The starting design is a nanobody that sits against 1,4-dihydroxy-6-naphthoate synthase from Marininema halotolerans, touching it with all three CDR loops.

Target sequence: MIYDELYCKLFVDANIDFDQLVNIITKKTNGKKGFFGSITTNCCDMSLMTNDDYNCIKKHTKGKGSFLYFRYFLEIDPVESCAQATYIDEIGKLLQSLDSSGFRAVAACDFEEELPNQGFFL

Starting design: QVQLVEYGGGSVQAGGYLRLSCVASGSTRRIFFMGWYRQAPGKERELVASILRNGSTFYADSVKGRFTISRDNAKNTVYLQMNSLKPEDTAVYYCAAYPTGRDSRFYWGQGTQVTVSS

A model of the two together, with the target as the first chain:
Amino acid sequence: MIYDELYCKLFVDANIDFDQLVNIITKKTNGKKGFFGSITTNCCDMSLMTNDDYNCIKKHTKGKGSFLYFRYFLEIDPVESCAQATYIDEIGKLLQSLDSSGFRAVAACDFEEELPNQGFFL
Amino acid sequence: QVQLVEYGGGSVQAGGYLRLSCVASGSTRRIFFMGWYRQAPGKERELVASILRNGSTFYADSVKGRFTISRDNAKNTVYLQMNSLKPEDTAVYYCAAYPTGRDSRFYWGQGTQVTVSS
Repeated sequence: MIYDELYCKLFVDANIDFDQLVNIITKKTNGKKGFFGSITTNCCDMSLMTNDDYNCIKKHTKGKGSFLYFRYFLEIDPVESCAQATYIDEIGKLLQSLDSSGFRAVAACDFEEELPNQGFFL
Repeated sequence: QVQLVEYGGGSVQAGGYLRLSCVASGSTRRIFFMGWYRQAPGKERELVASILRNGSTFYADSVKGRFTISRDNAKNTVYLQMNSLKPEDTAVYYCAAYPTGRDSRFYWGQGTQVTVSS
């Protein structure tokens, strides 16, 4: 399927510091770390951001909306030369890798049906 | 920017029913999350029910089996069917939405009053 919008906001529940999470994601993706939380992989241009809506209590409420209160999110765009399917696959693998390390993660994007667990790793 | 407008609030007797709707406008981006929250006087705003673009739903324990959330993605509209209403359901009900996109944020409607008389 062809999607008009490939931007992905990937929420991450992590209690570690910003720079620590950047380093972990960089290693998990075999990416290249840049300035100000930027990480570039073969198919993904990523920027780690602090979530202004972070709430340490509400992130524990039951329901699919708890991710809106996670401490961090990645803003992810495709690298210009990368095929859409490879880009989406890399995001799926990142979600699974974060989950296996104990980080809850949710991908908010237009291609959630292409992702494992539809992007929800709670 | 996204604008949310709620419809369908009102007053009913206990055991009655109401159907709320909320229309989202102003954005061409997909709306990833839609939900209904409520706030009773002196209480914090709480999530009542939510629905993702893919149809996945959640209900607060206090409304399970009585309320049903649904959405029409083509119309960017979310519905809350409220059956077997109790006085404890009395609150202002707020529609909420989270669209996809880089500058997305949590959007709220202005709210609609639901009053359930014993």

Residues are numbered sequentially along each chain, with no antibody scheme. CDR1 lies against the target's F67, A108 and D110, CDR2 meets its K64 and Q118, and CDR3 reaches its Y7, K9 and D77. All structures and binding effects here are model predictions, not experimental findings. Each design mutates the reference, meaning the best design so far.

## Threonine at 102

Does R to T at position 102 enhance affinity, reduce it or leave it alone? It sharply reduces predicted affinity. In the reference, this CDR3 arginine packs against the target's Y7 and forms a salt bridge with D77. The design has no reliable pose, but short, uncharged threonine probably cannot replace either interaction.

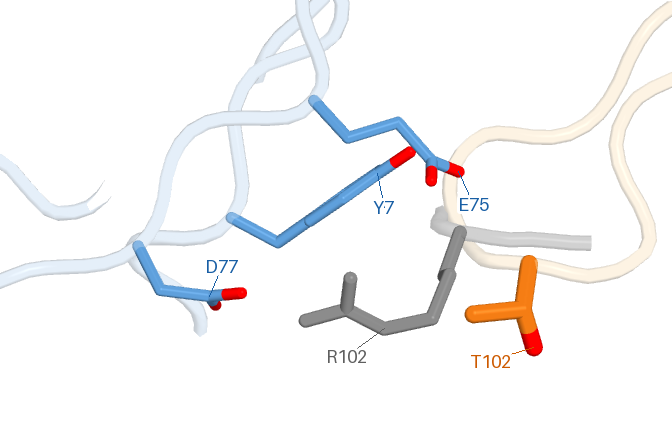
R to T at position 102 near Y7, E75 and D77, with the old side chain gray, the new orange and target residues blue. Here and below, any dashes link polar atoms that lie close in one sampled model; a bond that most other predictions lack is treated as absent in the text.

## Arginine at 101

Is G to R at position 101 favourable for binding? It is predicted to be unfavourable. The CDR3 glycine only grazes the target's Y7 and K9. With no dependable pose to inspect, we can only suspect that the loop needs glycine's small size or flexibility.

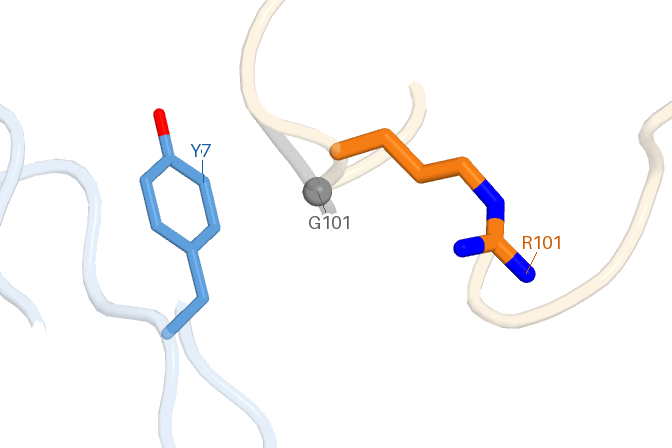
G to R at position 101 beside the target's Y7.

## Tryptophan at 102

Does R to W at position 102 make the binder less effective? Yes, the prediction is less effective, and the pose is uncertain. Tryptophan could in principle pack against the target's Y7, but it offers D77 no charge. Both replacements therefore suggest that the salt bridge matters.

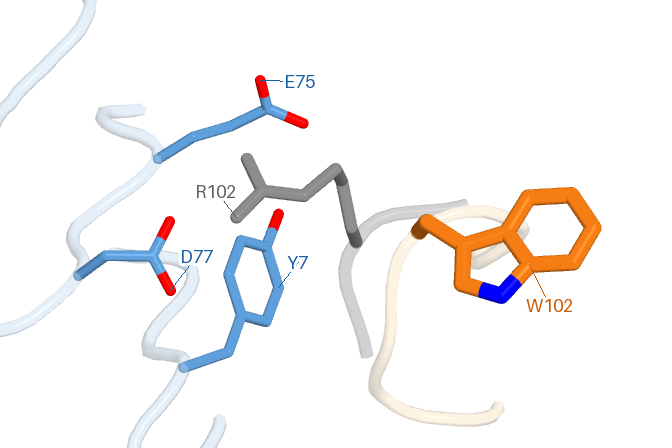
R to W at position 102 near the target's Y7, E75 and D77.

## Isoleucine at 98

Would Y to I at position 98 improve on the reference? No, it is computed to be a lateral change. The CDR3 tyrosine hydrogen-bonds to the target's K9 and packs on F11 and L68; isoleucine keeps only L68. New contacts elsewhere, including binder S104 against F11, may compensate. We keep tyrosine.

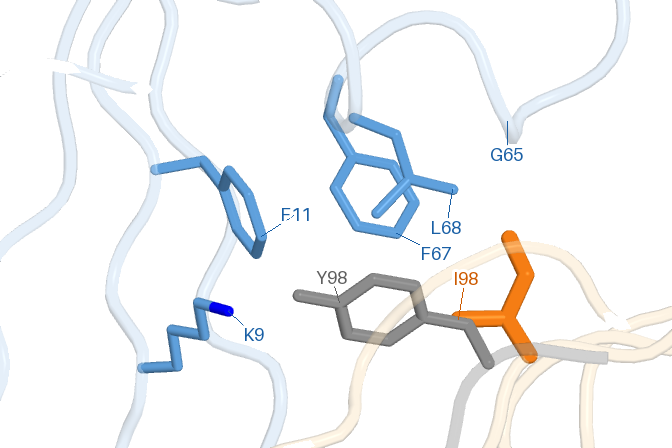
Y to I at position 98 near the target's K9, F11 and L68.

## Serine at 100

Is the design with T to S at position 100 a stronger or weaker binder? Neither, by prediction. Both CDR3 side chains touch the target's C109 and hydrogen-bond to D110, so threonine's extra methyl seems dispensable. The reference stays.

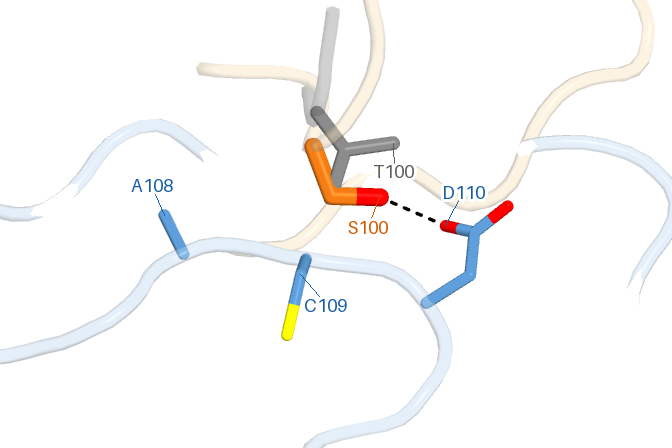
T to S at position 100 beside the target's C109 and D110.

## A pair in CDR1

How do we classify F to N at position 32 together with F to Y at position 33? Affinity-reducing, in the model, with no trustworthy pose. In the reference, F32 nestles among the target's F67, V106, A108 and F120, while F33 touches G65. Polar asparagine probably suits that hydrophobic patch poorly, though this design cannot separate the mutations.

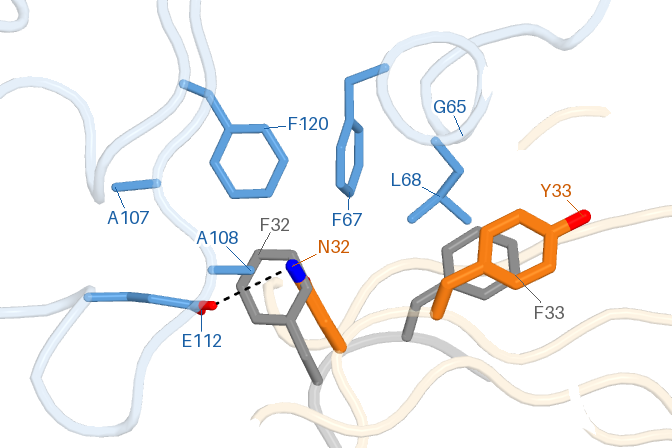
F to N at position 32 and F to Y at position 33 near the target's G65, F67, A108 and F120.

## Phenylalanine at 52

Is L to F at position 52 favourable or unfavourable? Favourable for predicted binding, and this becomes the reference. The CDR2 leucine packs against the target's K64 and F120. Phenylalanine keeps both and adds F67, plausibly filling the aromatic patch better, although binder F33 loses touch with G65.

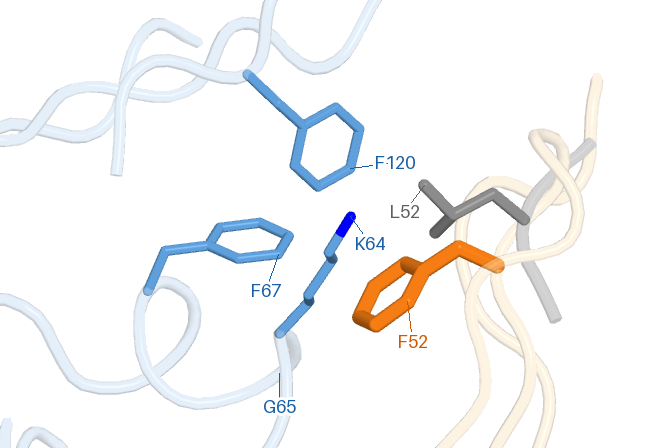
L to F at position 52 among the target's K64, F67 and F120.

## Tyrosine at 33

Does F to Y at position 33, on its own, make the binder less effective? No, it is predicted to be more effective, and we carry it forward. Either ring now rests on the target's L68, so local contacts do not explain the gain, though binder R29 acquires a salt bridge to D110. This points to position 32 as the likelier problem in the earlier pair.

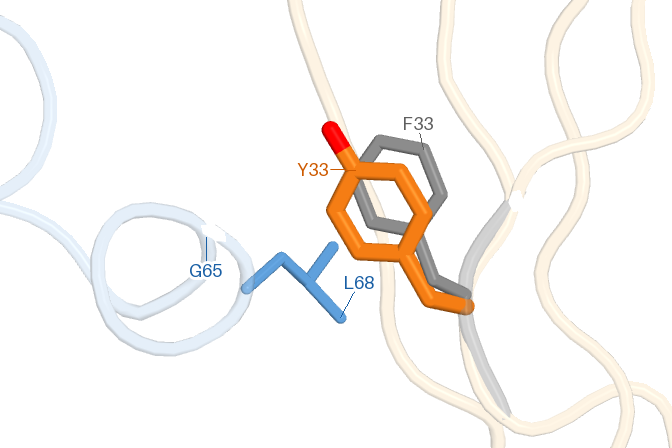
F to Y at position 33 beside the target's G65 and L68.

## Positions 29 and 98

Would R to F at position 29 with Y to D at position 98 be an improvement? No, a large predicted setback, without a credible pose. In CDR1, R29 forms salt bridges with the target's D4 and D110, which phenylalanine cannot do. Aspartate, meanwhile, would put a charge where Y98 meets hydrophobic F11 and L68. Either mutation could be responsible.

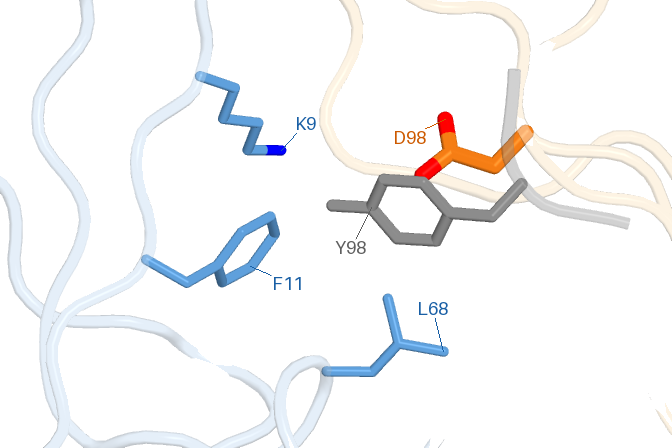
Y to D at position 98 near the target's K9, F11 and L68.

## Threonine at 54

Does N to T at position 54 give a stronger or weaker binder? Weaker, the model says. The CDR2 asparagine hydrogen-bonds to the target's Q118, whereas threonine just packs against Q118 and E112. Other contacts shift in both directions, so the lost bond may be only part of the explanation.

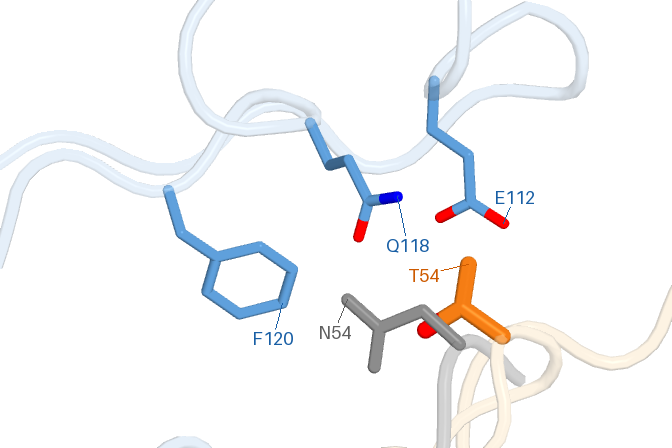
N to T at position 54 near the target's E112, Q118 and F120.

## Alanine at 53

What does R to A at position 53 do to affinity? It greatly reduces the computed affinity. This CDR2 arginine forms a salt bridge with the target's E112, which alanine hardly reaches. Binder R29 and R30 also lose bridges to D4 and E113, so R53 may steady the binder along this acidic surface.

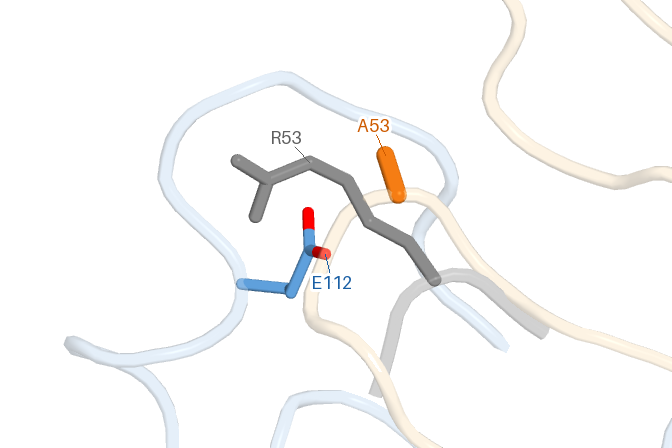
R to A at position 53 beside the target's E112.

## Positions 58 and 106

Are F to D at position 58 and F to L at position 106 jointly favourable? Yes, by prediction, and both enter the reference. In CDR2, F58 lies along the target's T61, K62 and G63; aspartate keeps G63 and adds a hydrogen bond to the K64 backbone. In CDR3, leucine keeps the target's L68 but gives up Y69. The gain comes despite R29 losing two salt bridges, and we cannot assign it to either mutation.

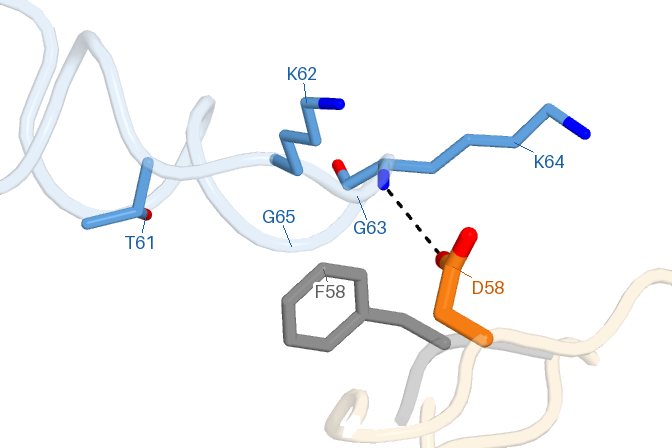
F to D at position 58 along the target's T61 to G65.

## Positions 30 and 101

Do R to Q at position 30 and G to R at position 101 make the binder less effective? Yes, that is the prediction. In CDR1, R30 packs on the target's D110 and hydrogen-bonds to its backbone, while glutamine scarcely touches it. Arginine at 101, like glycine, only brushes Y7. That mutation already fared worse alone, so the cost at 30 remains unclear.

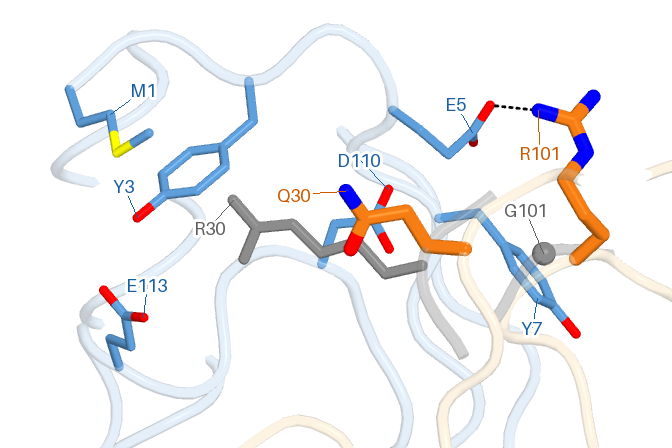
R to Q at position 30 and G to R at position 101 near the target's Y7, D110 and E113.

## Serine at 58

Would D to S at position 58 improve on the reference? No, it is a modelled setback. Both residues touch the target's G63 and hydrogen-bond to the K64 backbone, so the contacts give no explanation. Perhaps a negative charge helps in this lysine-rich stretch.

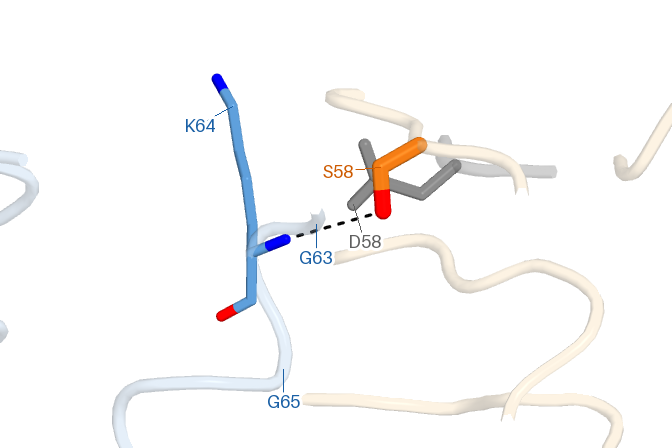
D to S at position 58 beside the target's G63, K64 and G65.

## Histidine at 54

Is binding stronger or weaker with N to H at position 54? It is predicted to be about level, so asparagine stays. Histidine loses the hydrogen bond to the target's Q118 but packs against Q118 and F120, while binder D58 gains a salt bridge to K64. That hydrogen bond thus looks replaceable.

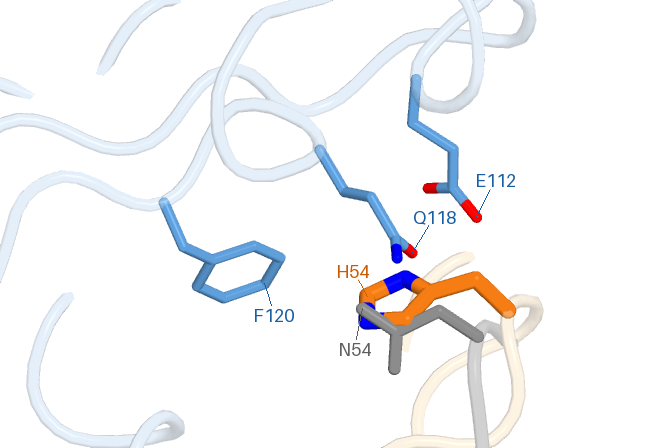
N to H at position 54 near the target's E112, Q118 and F120.

## A pair in CDR2

Where do we place F to L at position 52 with N to S at position 54? Affinity-neutral, as computed, and the reference stands. Leucine gives up the target's F67, while serine preserves the hydrogen bond to Q118. A salt bridge from binder D58 to K64 appears again and may offset the lost packing.

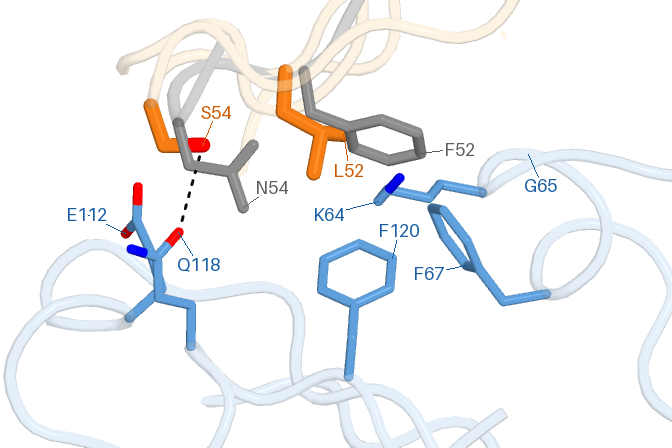
F to L at position 52 and N to S at position 54 near the target's K64, F67, Q118 and F120.

## Asparagine at 56

Is S to N at position 56 favourable or unfavourable? Neither; the prediction looks neutral, and we keep serine. This CDR2 position loses its hydrogen bond to the target's K64 but still packs there. Binder R29 regains its bridge to D110, perhaps balancing the loss.

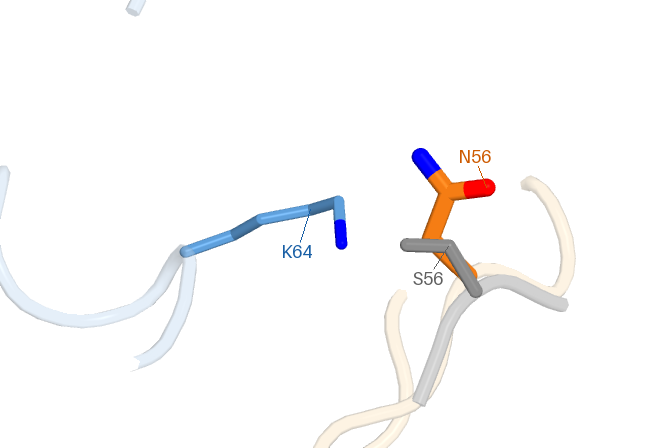
S to N at position 56 beside the target's K64.

## Isoleucine at 33

Does Y to I at position 33 leave the binder less effective? Yes, in the model. Tyrosine rests on the target's L68, whereas isoleucine touches F67 instead, and binder F32 loses contact with V106. A ring at 33 may help seat its neighbour.

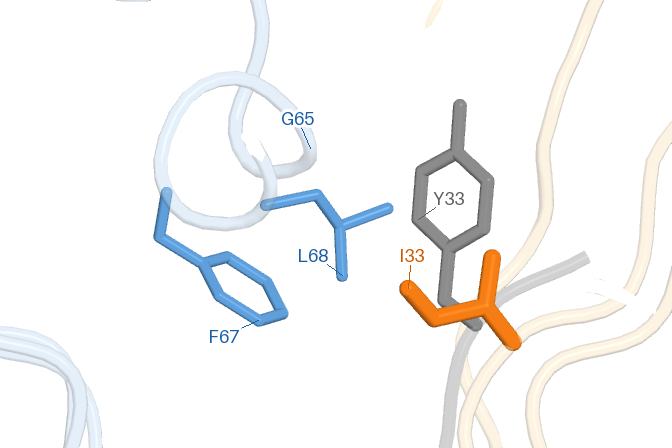
Y to I at position 33 near the target's G65, F67 and L68.

## What this target wants

The best design carries F to Y at position 33, L to F at position 52, F to D at position 58 and F to L at position 106. Its predicted binding is far better than the starting design's, and its interface is modelled with confidence.

Final design: QVQLVEYGGGSVQAGGYLRLSCVASGSTRRIFYMGWYRQAPGKERELVASIFRNGSTDYADSVKGRFTISRDNAKNTVYLQMNSLKPEDTAVYYCAAYPTGRDSRLYWGQGTQVTVSS

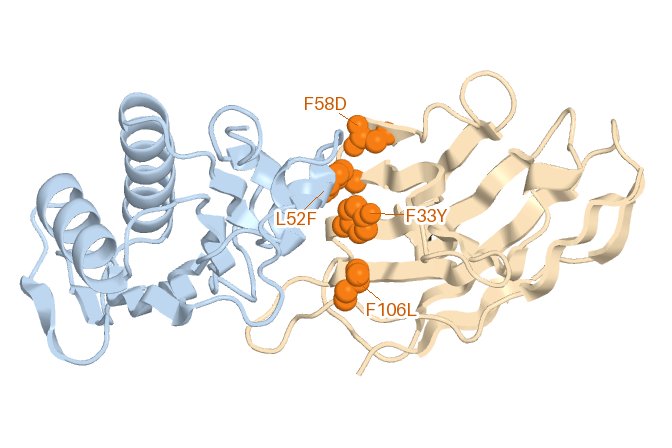
The final complex, with the target pale blue, the binder pale orange and side chains that differ from the start as orange spheres.

The predictions favor an aromatic core, with binder F32 and F52 against the target's F67 and F120, and Y33 on L68. Around it they favor matched charges: binder R102 with the target's D77, R53 with E112, and D58 near K64. Binder positions 56, 98 and 100 tolerate asparagine, isoleucine and serine respectively, and 54 accepts histidine.

They argue most strongly against giving up the arginine at 53 or 102, and also against isoleucine at 33, threonine at 54, serine at 58 and arginine at 101. Losing R29 or R30, or placing asparagine at 32 or aspartate at 98, looks risky too, though those mutations appear only in pairs.